# Antibody Fv variants against an SCP2 domain-containing protein

Target, an SCP2 domain-containing protein: MRFGSNEYLQKVKEITNSDEKYEQMVKNEDATYTFIIEPEPEKGVKEGIVLGYSMKNGKMVDIWPGERETDFVISGSYGVWVDLVTGRMGVTSAFLQRKLRIRGEFSRILKLSKPTEYWIQLLRKIPTEFDGVYSKFNIGGES

Starting Fv: VH: QVQLVQSGAEVKKPGASVKVSCKASGYTFTHSAIHWVRQAPGQGLEWMGYIRPEYDFTKYNEKFRGKATMTSDTSASTAYMELSSLRSDDTAVYYCARKNARERTFDYWGQGTTVTVSS VL: DIVMTQSPSTLSASVGDRVTITCKASQDVIDQLAWYQQKPGKAPKLLISDADRLQSGVPSRFSGSGSGTEFTLTISSLQPDDFATYFCQQSSGKPLTFGQGTKLEIK

Modelled complex:
């Protein structure tokens, strides 16, 4: 399924809500998130993706395309997000190298770093098709 | 286009209350909070708090807890802020504002409502 | 509370001048800093987000820089429309806080 499509978003919610370890990690930290995936036209990624979701009591209660005001906003280029989802880069490394920009209340960001690393590992279970030059990194579709 | 239109100027006596309205248009009202910011005469800007209209969730700057009460009417796409037990130092312009969801900065502001408290 | 301190409080300048306004945060706000312009009797107008990102429709003579605790707003060639009060604002911590303002006046 195409990265960032409505089908992909529903699978993200399904995978997230099926994992007991993640549920326990975030049980007491309700939050809302916006993820901004910036386009790279020169690399065949013509349009960006904006999505958001809501976590309550360890469960993803809603996931949506587009912009809403949320507690946290995380942005980076399409290629950075491909590197994160495929395991080629860690979230902390991407933040320190300024490849990810994280907005929100700073004291809460620290509590969410380990759960976020784990959550991204769950996303690797989703068969994923990337755009442009990044199609060579597709998950579950090519050998 | 996003617009925030506020109610008109108010003159009040000490001890009274006032309710300022902020009517939103040009976006889905429940997708953003309405923030309130005050500016006393000749002074800077102070963030007072916000309301999320989806379920009337509020967050207050502790300085204004008990002074301000923020509410909304989703069917009218309107946020309200009530100031109670008015004092002369509550004289200010009160703005409503909306954040840019991406950058979390105030990109849209109401025109302001002047509240004057005089004896 | 994160205290935002602007300098100078008042700045007198002429059309064509290069002006610089500074903003210091009492704590690290990374790049969660915005600049606003306010003219008398009007609401603030967003100029710059993320310390250095110029907003659509804002003239390119405006620029922002800095990170952490020290930030600057620069107007490279002052125009008559630029005489106003300028505020910085952090969004890294709650409550959200603004600088006290810098009034830019015609010399």
């Amino acid at each position: 399924m195409r990265f960032g499509s409505n089908e992909y978003l529903q699978k993200v919610k399904e995978i997230t809500n099926s994992d007991e370890k993640y549920e326990q990690m975030v049980k007491n930290e309700d939050a809302t998130y916006t993820f901004i995936i910036e386009p790279e036209p020169e690399k065949g990624v013509k349009e960006g993706i904006v999505l958001g979701y809501s976590m309550k009591n360890g469960k993803m209660v809603d996931i949506w395309p587009g912009e809403r005001e949320t507690d946290f906003v995380i942005s980076g280029s399409y290629g950075v997000w491909v590197d994160l989802v495929t395991g080629r880069m860690g979230v902390t490394s991407a933040f320190l190298q300024r490849k990810l920009r994280i907005r929100g209340e700073f004291s809460r960001i620290l509590k969410l770093s380990k759960p976020t690393e784990y959550w991204i590992q769950l996303l690797r279970k989703i068969p994923t098709e990337f755009d442009g030059v990044y199609s060579k990194f597709n998950i579950g579709g090519e050998s | 286009q996003v617009q925030l239109v506020q109610s008109g100027a108010e003159v009040k006596k000490p001890g009274a209350s006032v309710k300022v309205s902020c009517k939103a248009s040009g976006y889905t009202f429940t997708h953003s909070a309405i923030h309130w910011v005050r500016q006393a005469p000749g002074q800077g800007l102070e963030w007072m708090g916000y309301i999320r209209p989806e379920y009337d969730f509020t967050k207050y700057n502790e300085k204004f807890r008990g002074k301000a009460t923020m509410t909304s009417d989703t069917s009218a796409s309107t946020a309200y802020m009530e100031l109670s037990s008015l004092r002369s130092d509550d004289t200010a312009v009160y703005y409503c504002a909306r954040k840019n969801a991406r950058e979390r900065t105030f990109d849209y502001w109401g025109q302001g409502t002047t509240v004057t408290v005089s004896s | 509370d994160i205290v935002m301190t602007q300098s100078p409080s008042t700045l007198s300048a002429s059309v064509g001048d290069r002006v610089t306004i500074t903003c210091k945060a009492s704590q690290d706000v990374i790049d969660q800093l915005a600049w606003y312009q306010q003219k008398p009797g009007k609401a603030p107008k967003l100029l710059i987000s993320d310390a250095d990102r110029l907003q659509s429709g804002v003239p390119s003579r405006f620029s922002g820089s800095g990170s952490g605790t020290e930030f600057t707003l620069t107007i490279s060639s002052l125009q008559p429309d630029d005489f106003a009060t300028y505020f910085c604002q952090q969004s890294s911590g709650k409550p959200l806080t603004f600088g006290q303002g810098t009034k830019l006046e015609i010399k």

The site has two chemically different parts. The heavy chain faces a mostly acidic target loop running from E67 to D71, with R68 as its one basic residue. The light chain faces target R101, the strand residue R103, the loop residues G104 and E105, and helical F106. Numbering is sequential along each chain and follows no antibody scheme.

All structures here are predictions, and effects on binding are computed from them, not measured. Each variant is built on, and compared with, the best design so far, called the parent sequence.

## Light-chain Q to L at position 32

Light-chain Q32, in CDR-L1, rests against target R103 and hydrogen bonds to the backbone of target G104. With leucine here, the modelled interaction gets much weaker, and the edit is dropped.

The variant cannot be placed reliably on the target. Leucine is similar in size but has no side-chain amide, so the likely cost is a target backbone group left without its partner.

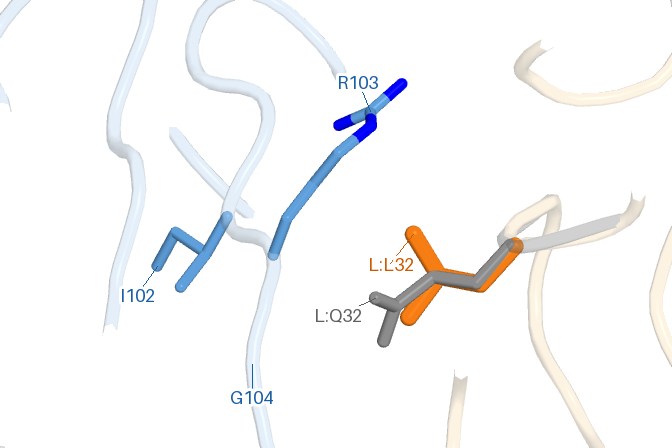
Light-chain Q to L at position 32, laid onto the parent's pose, with the old side chain gray, the new one orange, and target I102, R103 and G104 blue. Each close-up shows one of several predicted models, with close polar atoms joined by dashes; the text follows the consensus of the predictions, so the two can differ.

## Heavy-chain H to L at position 31

Heavy-chain H31, in CDR-H1, lies against target R68 and hydrogen bonds to it, while its backbone pairs with that of target E69. The leucine variant underperforms badly in silico, so histidine stays.

No trustworthy pose emerges. Leucine has neither a flat ring nor a polar group, and may therefore be a poor partner for the arginine.

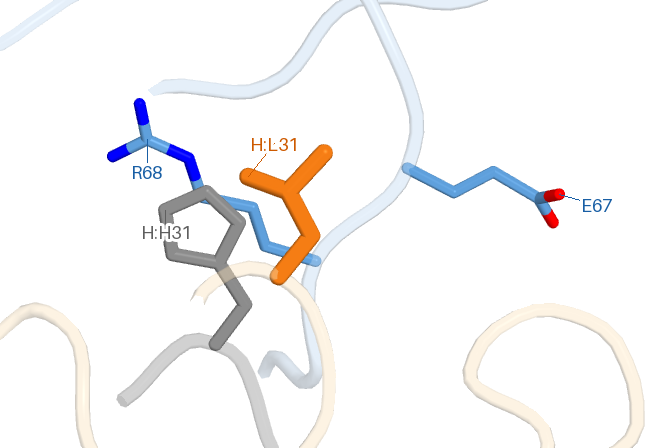
Heavy-chain H to L at position 31, beside target E67 and R68.

## Heavy-chain H to F at position 31

The same histidine, with its contacts to target R68 and E69, becomes phenylalanine. The modelled interaction is essentially unchanged, and the parent sequence stands.

Heavy-chain F31 keeps the packing on R68 and the backbone bond to E69 but loses the hydrogen bond to R68. Set beside the leucine result, this suggests that a flat ring against the arginine matters more than that bond.

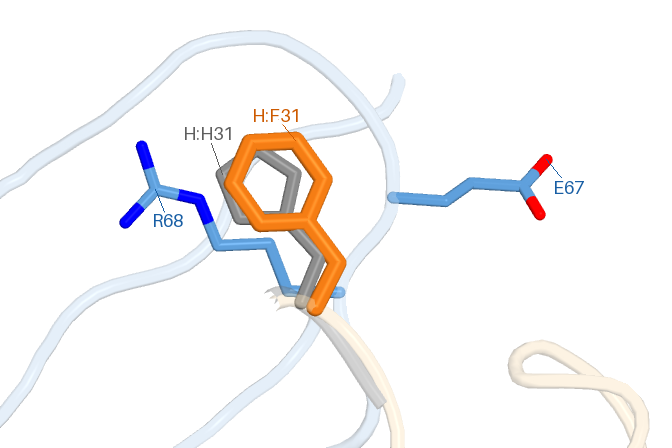
Heavy-chain H to F at position 31, with target E67 and R68.

## Heavy-chain S to T at position 32

Heavy-chain S32, in CDR-H1, only grazes target E69. Threonine is computed to be unfavorable and is not kept.

The predicted placement is uncertain, so contacts cannot explain the result. The extra methyl group may disturb the loop, where both neighboring residues bond to E69.

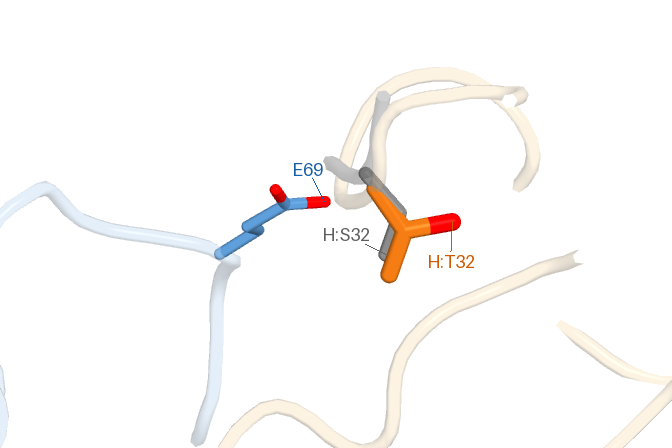
Heavy-chain S to T at position 32, near target E69.

## Light-chain S to V at position 92

Light-chain S92, in CDR-L3, shares a backbone-to-backbone hydrogen bond with target F106. Valine makes the modelled interaction far weaker, and the parent sequence is retained.

There is no dependable pose to inspect. Valine has the same backbone groups, but its branched side chain plausibly obstructs the close approach that the bond needs.

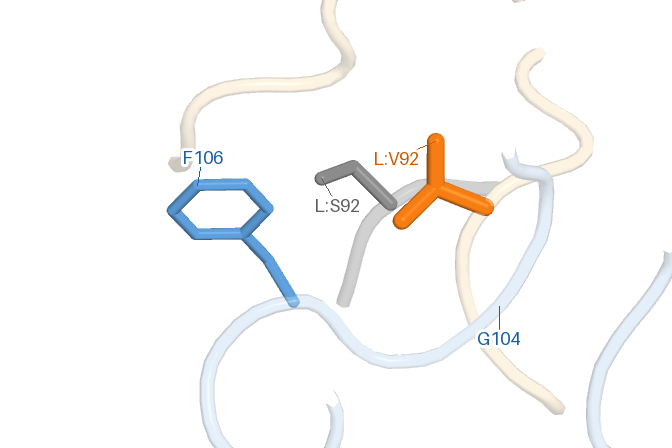
Light-chain S to V at position 92, beside target G104 and F106.

## Light-chain D to K at position 50

Light-chain D50, in CDR-L2, sits against target R101 and forms salt bridges with both R101 and R103. Lysine is computed to be strongly unfavorable, so aspartate remains.

The prediction yields no reliable arrangement of the complex. Repulsion is the probable cause, since the edit puts a positive charge beside two arginines.

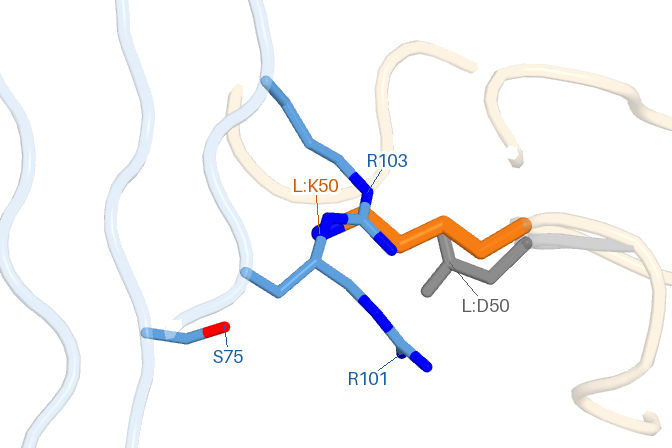
Light-chain D to K at position 50, laid onto the parent's pose near target S75, R101 and R103.

## Light-chain D to M at position 28 and S to A at position 92

Light-chain D28, in CDR-L1, has no consistent target contact, while light-chain S92 makes the backbone bond to target F106. With methionine and alanine respectively, the variant outperforms the parent sequence in silico, and both edits are carried forward.

A92 preserves the backbone bond and also packs against F106, as light-chain Q32 now does. M28 only brushes that residue. A small nonpolar side chain at 92 may let the target's ring settle closer, but neither edit is tested alone, so the credit cannot be divided.

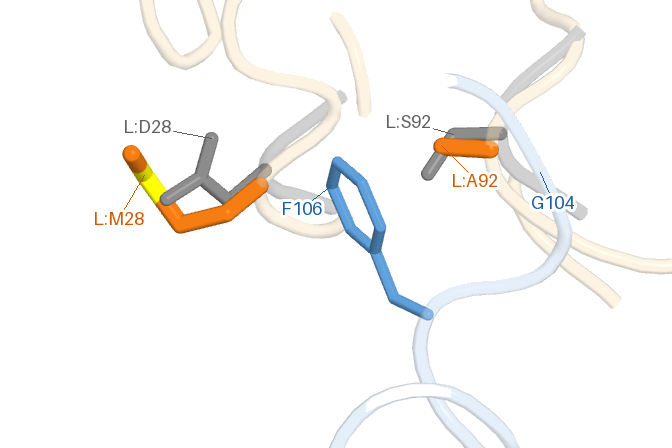
Light-chain S to A at position 92 and D to M at position 28, with target G104 and F106.

## Heavy-chain A to Y at position 101

Heavy-chain A101, in CDR-H3, makes glancing contact with target E67, R68, E69 and V73. The modelled interaction gets much weaker with tyrosine, and the edit is discarded.

The variant has no well-defined pose. With so many target residues already near the alanine, there may be too little room for a phenol ring.

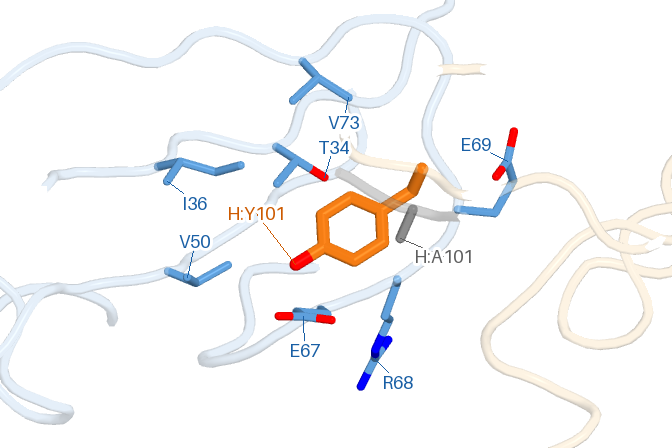
Heavy-chain A to Y at position 101, among target residues including E67, R68, E69 and V73.

## Light-chain K to R at position 94

Light-chain K94, in CDR-L3, leans on target E105. Arginine makes the modelled interaction stronger and joins the parent sequence.

R94 keeps that packing and adds a salt bridge to E105, despite lying near the positive target R108. Its broad guanidinium group probably reaches the carboxylate more easily than lysine's amine does. More distant changes may contribute: heavy-chain Y50 now hydrogen bonds to target D71, and heavy-chain R52 bonds to target T32 and packs against target E69. Meanwhile, heavy-chain H35 loses its bond to E69, and light-chain D50 its bridge to target R101.

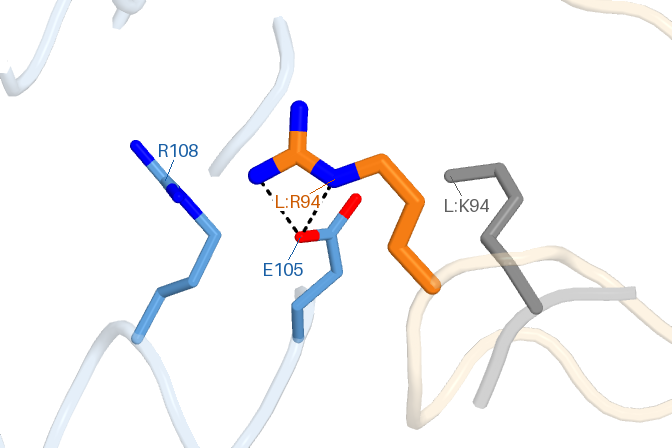
Light-chain K to R at position 94, with target E105 and R108.

## Heavy-chain H to D at position 31 and F to R at position 57

Aspartate replaces heavy-chain H31, the partner of target R68, and arginine replaces heavy-chain F57, which covers target D30 and A31 from CDR-H2. The pair underperforms by a wide margin in silico, and neither edit is kept.

Heavy-chain D31 retains only the backbone bond to target E69, with no salt bridge to R68. R57 bridges to target D71, but the phenylalanine's packing is gone, as are the contacts recently gained by heavy-chain Y50 and R52. Charge pairing seems a poor substitute for the two rings, although either edit could account for most of the loss.

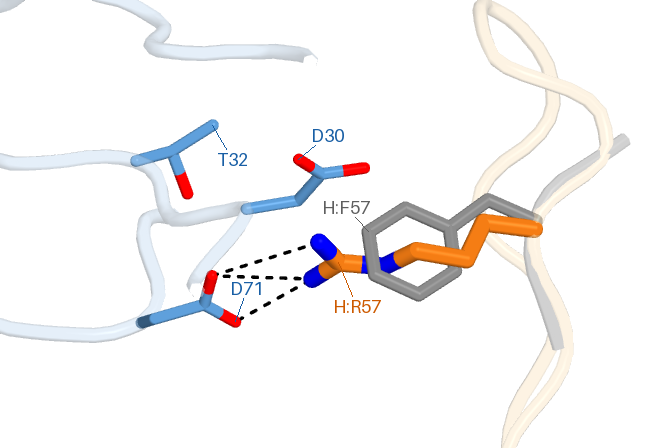
Heavy-chain F to R at position 57, with the parent laid onto the new pose near target D30, T32 and D71.

## Heavy-chain A to Y at position 101, with light-chain R94

In the current parent sequence, heavy-chain A101 packs against target E67 and E69. Tyrosine is computed to be unfavorable in this background too, though less severely, and alanine stays.

This time a pose is available, with Y101 lying against target E67, R68 and E69. Heavy-chain S32 and H35 gain bonds to E69, but heavy-chain Y50 loses target D71, and heavy-chain R52 loses its T32 bond and E69 packing. The ring appears to fit only at the expense of CDR-H2 contacts.

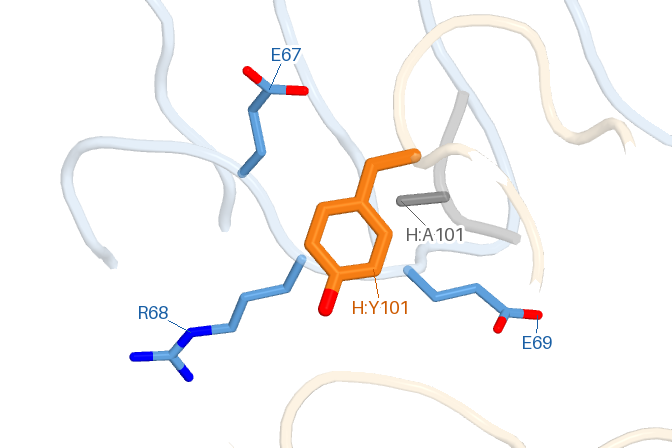
Heavy-chain A to Y at position 101, beside target E67, R68 and E69.

## Heavy-chain Y to K at position 50

Heavy-chain Y50, in CDR-H2, hydrogen bonds to target D71. The lysine variant performs about as well as the parent sequence in silico and does not replace it.

K50 forms a salt bridge with D71, and a few polar contacts appear elsewhere. However, heavy-chain R52 gives up its bond to target T32 and its packing and salt bridge with target E69. The gains and losses seem to cancel.

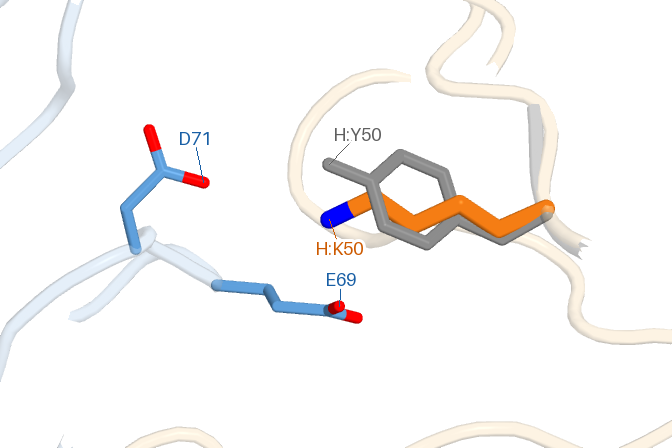
Heavy-chain Y to K at position 50, with the parent laid onto the new pose near target E69 and D71.

## Heavy-chain E to D at position 54

Heavy-chain E54, in CDR-H2, forms a salt bridge with target R68 while sitting near the negative target D62. Shortening it to aspartate weakens the modelled interaction, so glutamate is retained.

D54 makes no lasting target contact, presumably because it is one methylene too short to reach R68. Heavy-chain Y50 and R52 also lose contacts, which new bonds elsewhere apparently fail to offset.

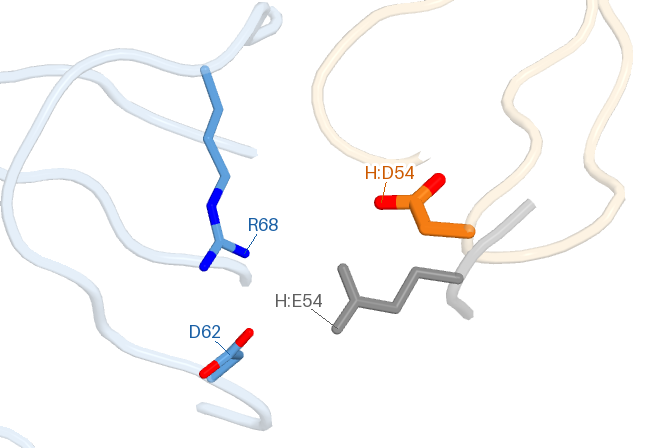
Heavy-chain E to D at position 54, with target D62 and R68.

## Heavy-chain E to W at position 54

Tryptophan takes the place of the same glutamate beside target D62 and R68. This variant underperforms in silico and is set aside.

Heavy-chain W54 packs against target W64 and R68, but the salt bridge disappears. So do the hydrogen bonds from heavy-chain H31 to R68 and from heavy-chain A33 to target E69. The bulky indole may unsettle CDR-H1's hold on the target loop.

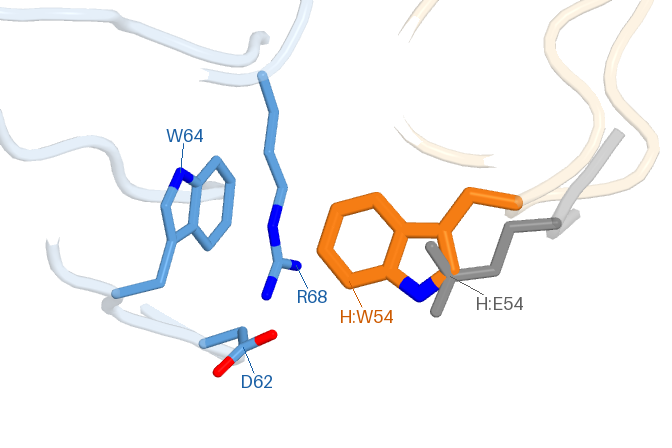
Heavy-chain E to W at position 54, with the parent laid onto the new pose near target D62, W64 and R68.

## Light-chain I to F at position 30

Light-chain I30, in CDR-L1, rests on target F106. Phenylalanine is computed to be favorable, and this variant becomes the parent sequence.

F30 touches the same residue, and heavy-chain D56 gains a backbone hydrogen bond to target K56. The local contacts alone do not explain the gain, but a broad aromatic ring may match F106 better than a branched aliphatic chain does.

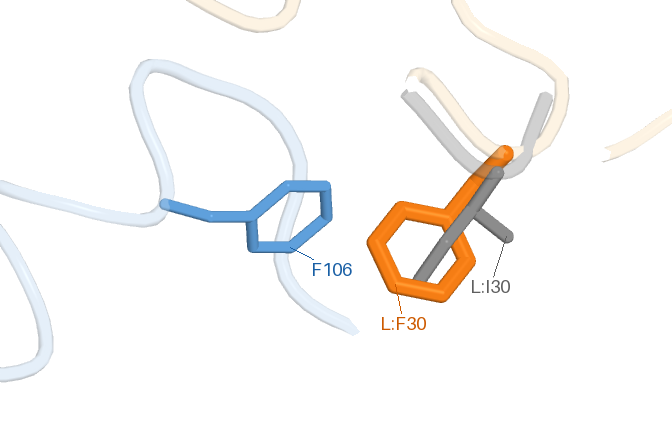
Light-chain I to F at position 30, beside target F106.

## Light-chain A to Y at position 92

Light-chain A92 holds the backbone bond to target F106. With tyrosine, the modelled interaction gets far weaker, and the edit is rejected.

Y92 packs against F106 but loses the backbone bond, and light-chain R94 no longer rests on target R108. The large ring probably props CDR-L3 away from the target.

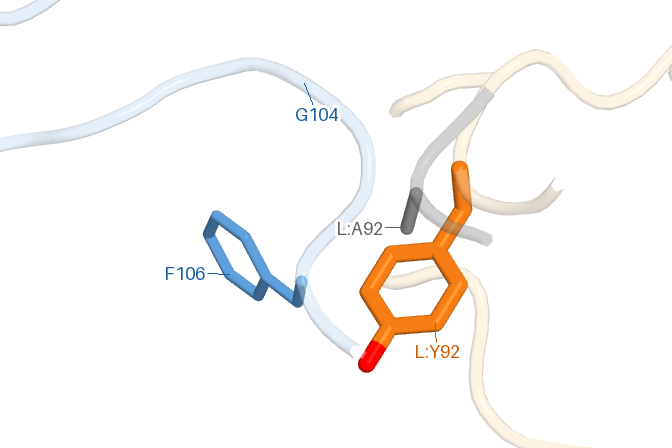
Light-chain A to Y at position 92, with target G104 and F106.

## Light-chain A to L at position 92

Leucine replaces the same alanine, the backbone partner of target F106. The edit is computed to be highly unfavorable, and alanine remains.

Light-chain L92 touches F106, but its backbone bond shifts to target E105. Heavy-chain R104 loses its packing on target V73, although heavy-chain E54 picks up a bridge to target R68. Together with valine and tyrosine, this points to a size limit at position 92.

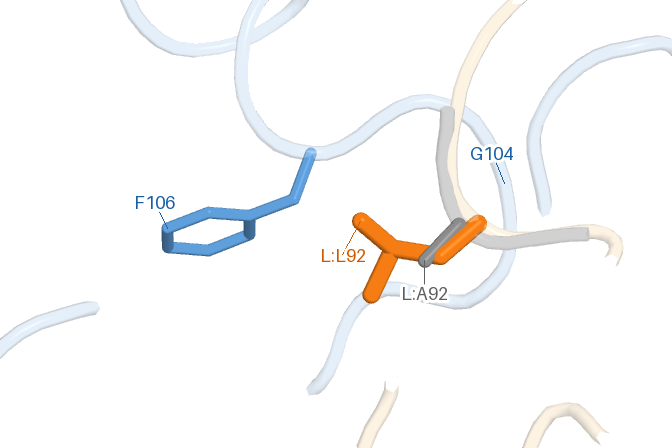
Light-chain A to L at position 92, near target G104 and F106.

## The resulting design

The best design in the series: VH: QVQLVQSGAEVKKPGASVKVSCKASGYTFTHSAIHWVRQAPGQGLEWMGYIRPEYDFTKYNEKFRGKATMTSDTSASTAYMELSSLRSDDTAVYYCARKNARERTFDYWGQGTTVTVSS VL: DIVMTQSPSTLSASVGDRVTITCKASQMVFDQLAWYQQKPGKAPKLLISDADRLQSGVPSRFSGSGSGTEFTLTISSLQPDDFATYFCQQSAGRPLTFGQGTKLEIK

It carries four light-chain edits: D to M at position 28, I to F at position 30, S to A at position 92 and K to R at position 94. It far outperforms the starting Fv in silico, and its interface is predicted with confidence.

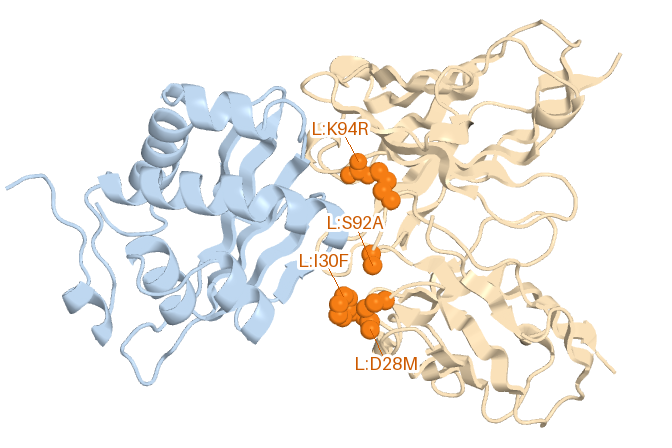
The whole final complex, with the target pale blue, the binder pale orange and the side chains that differ from the start as orange spheres.

## What this target wants from a binder

Around target F106, the predictions favor an aromatic ring at light-chain 30 and a small residue at light-chain 92 that preserves backbone pairing. Alanine's advantage there is seen only together with light-chain M28. They also favor arginine at light-chain 94 for target E105, glutamine at light-chain 32 for the target G104 backbone, and an acid at light-chain 50 for target R103.

Along the target's acidic loop, the predictions favor a flat ring at heavy-chain 31 and small residues at heavy-chain 32 and 101. Heavy-chain R52, R102 and R104 engage this loop in the final model, and heavy-chain F57 covers target D30 to T32, though none is tested alone. Heavy-chain 50 accepts tyrosine or lysine opposite target D71. Heavy-chain 54 prefers glutamate to aspartate or tryptophan, even though its bridge to target R68 is not present in every model.

The predictions argue against bulk at light-chain 92 or heavy-chain 101, leucine at light-chain 32 or heavy-chain 31, and positive charge at light-chain 50. They also give little reason to add a salt bridge or packing contact that displaces existing ones.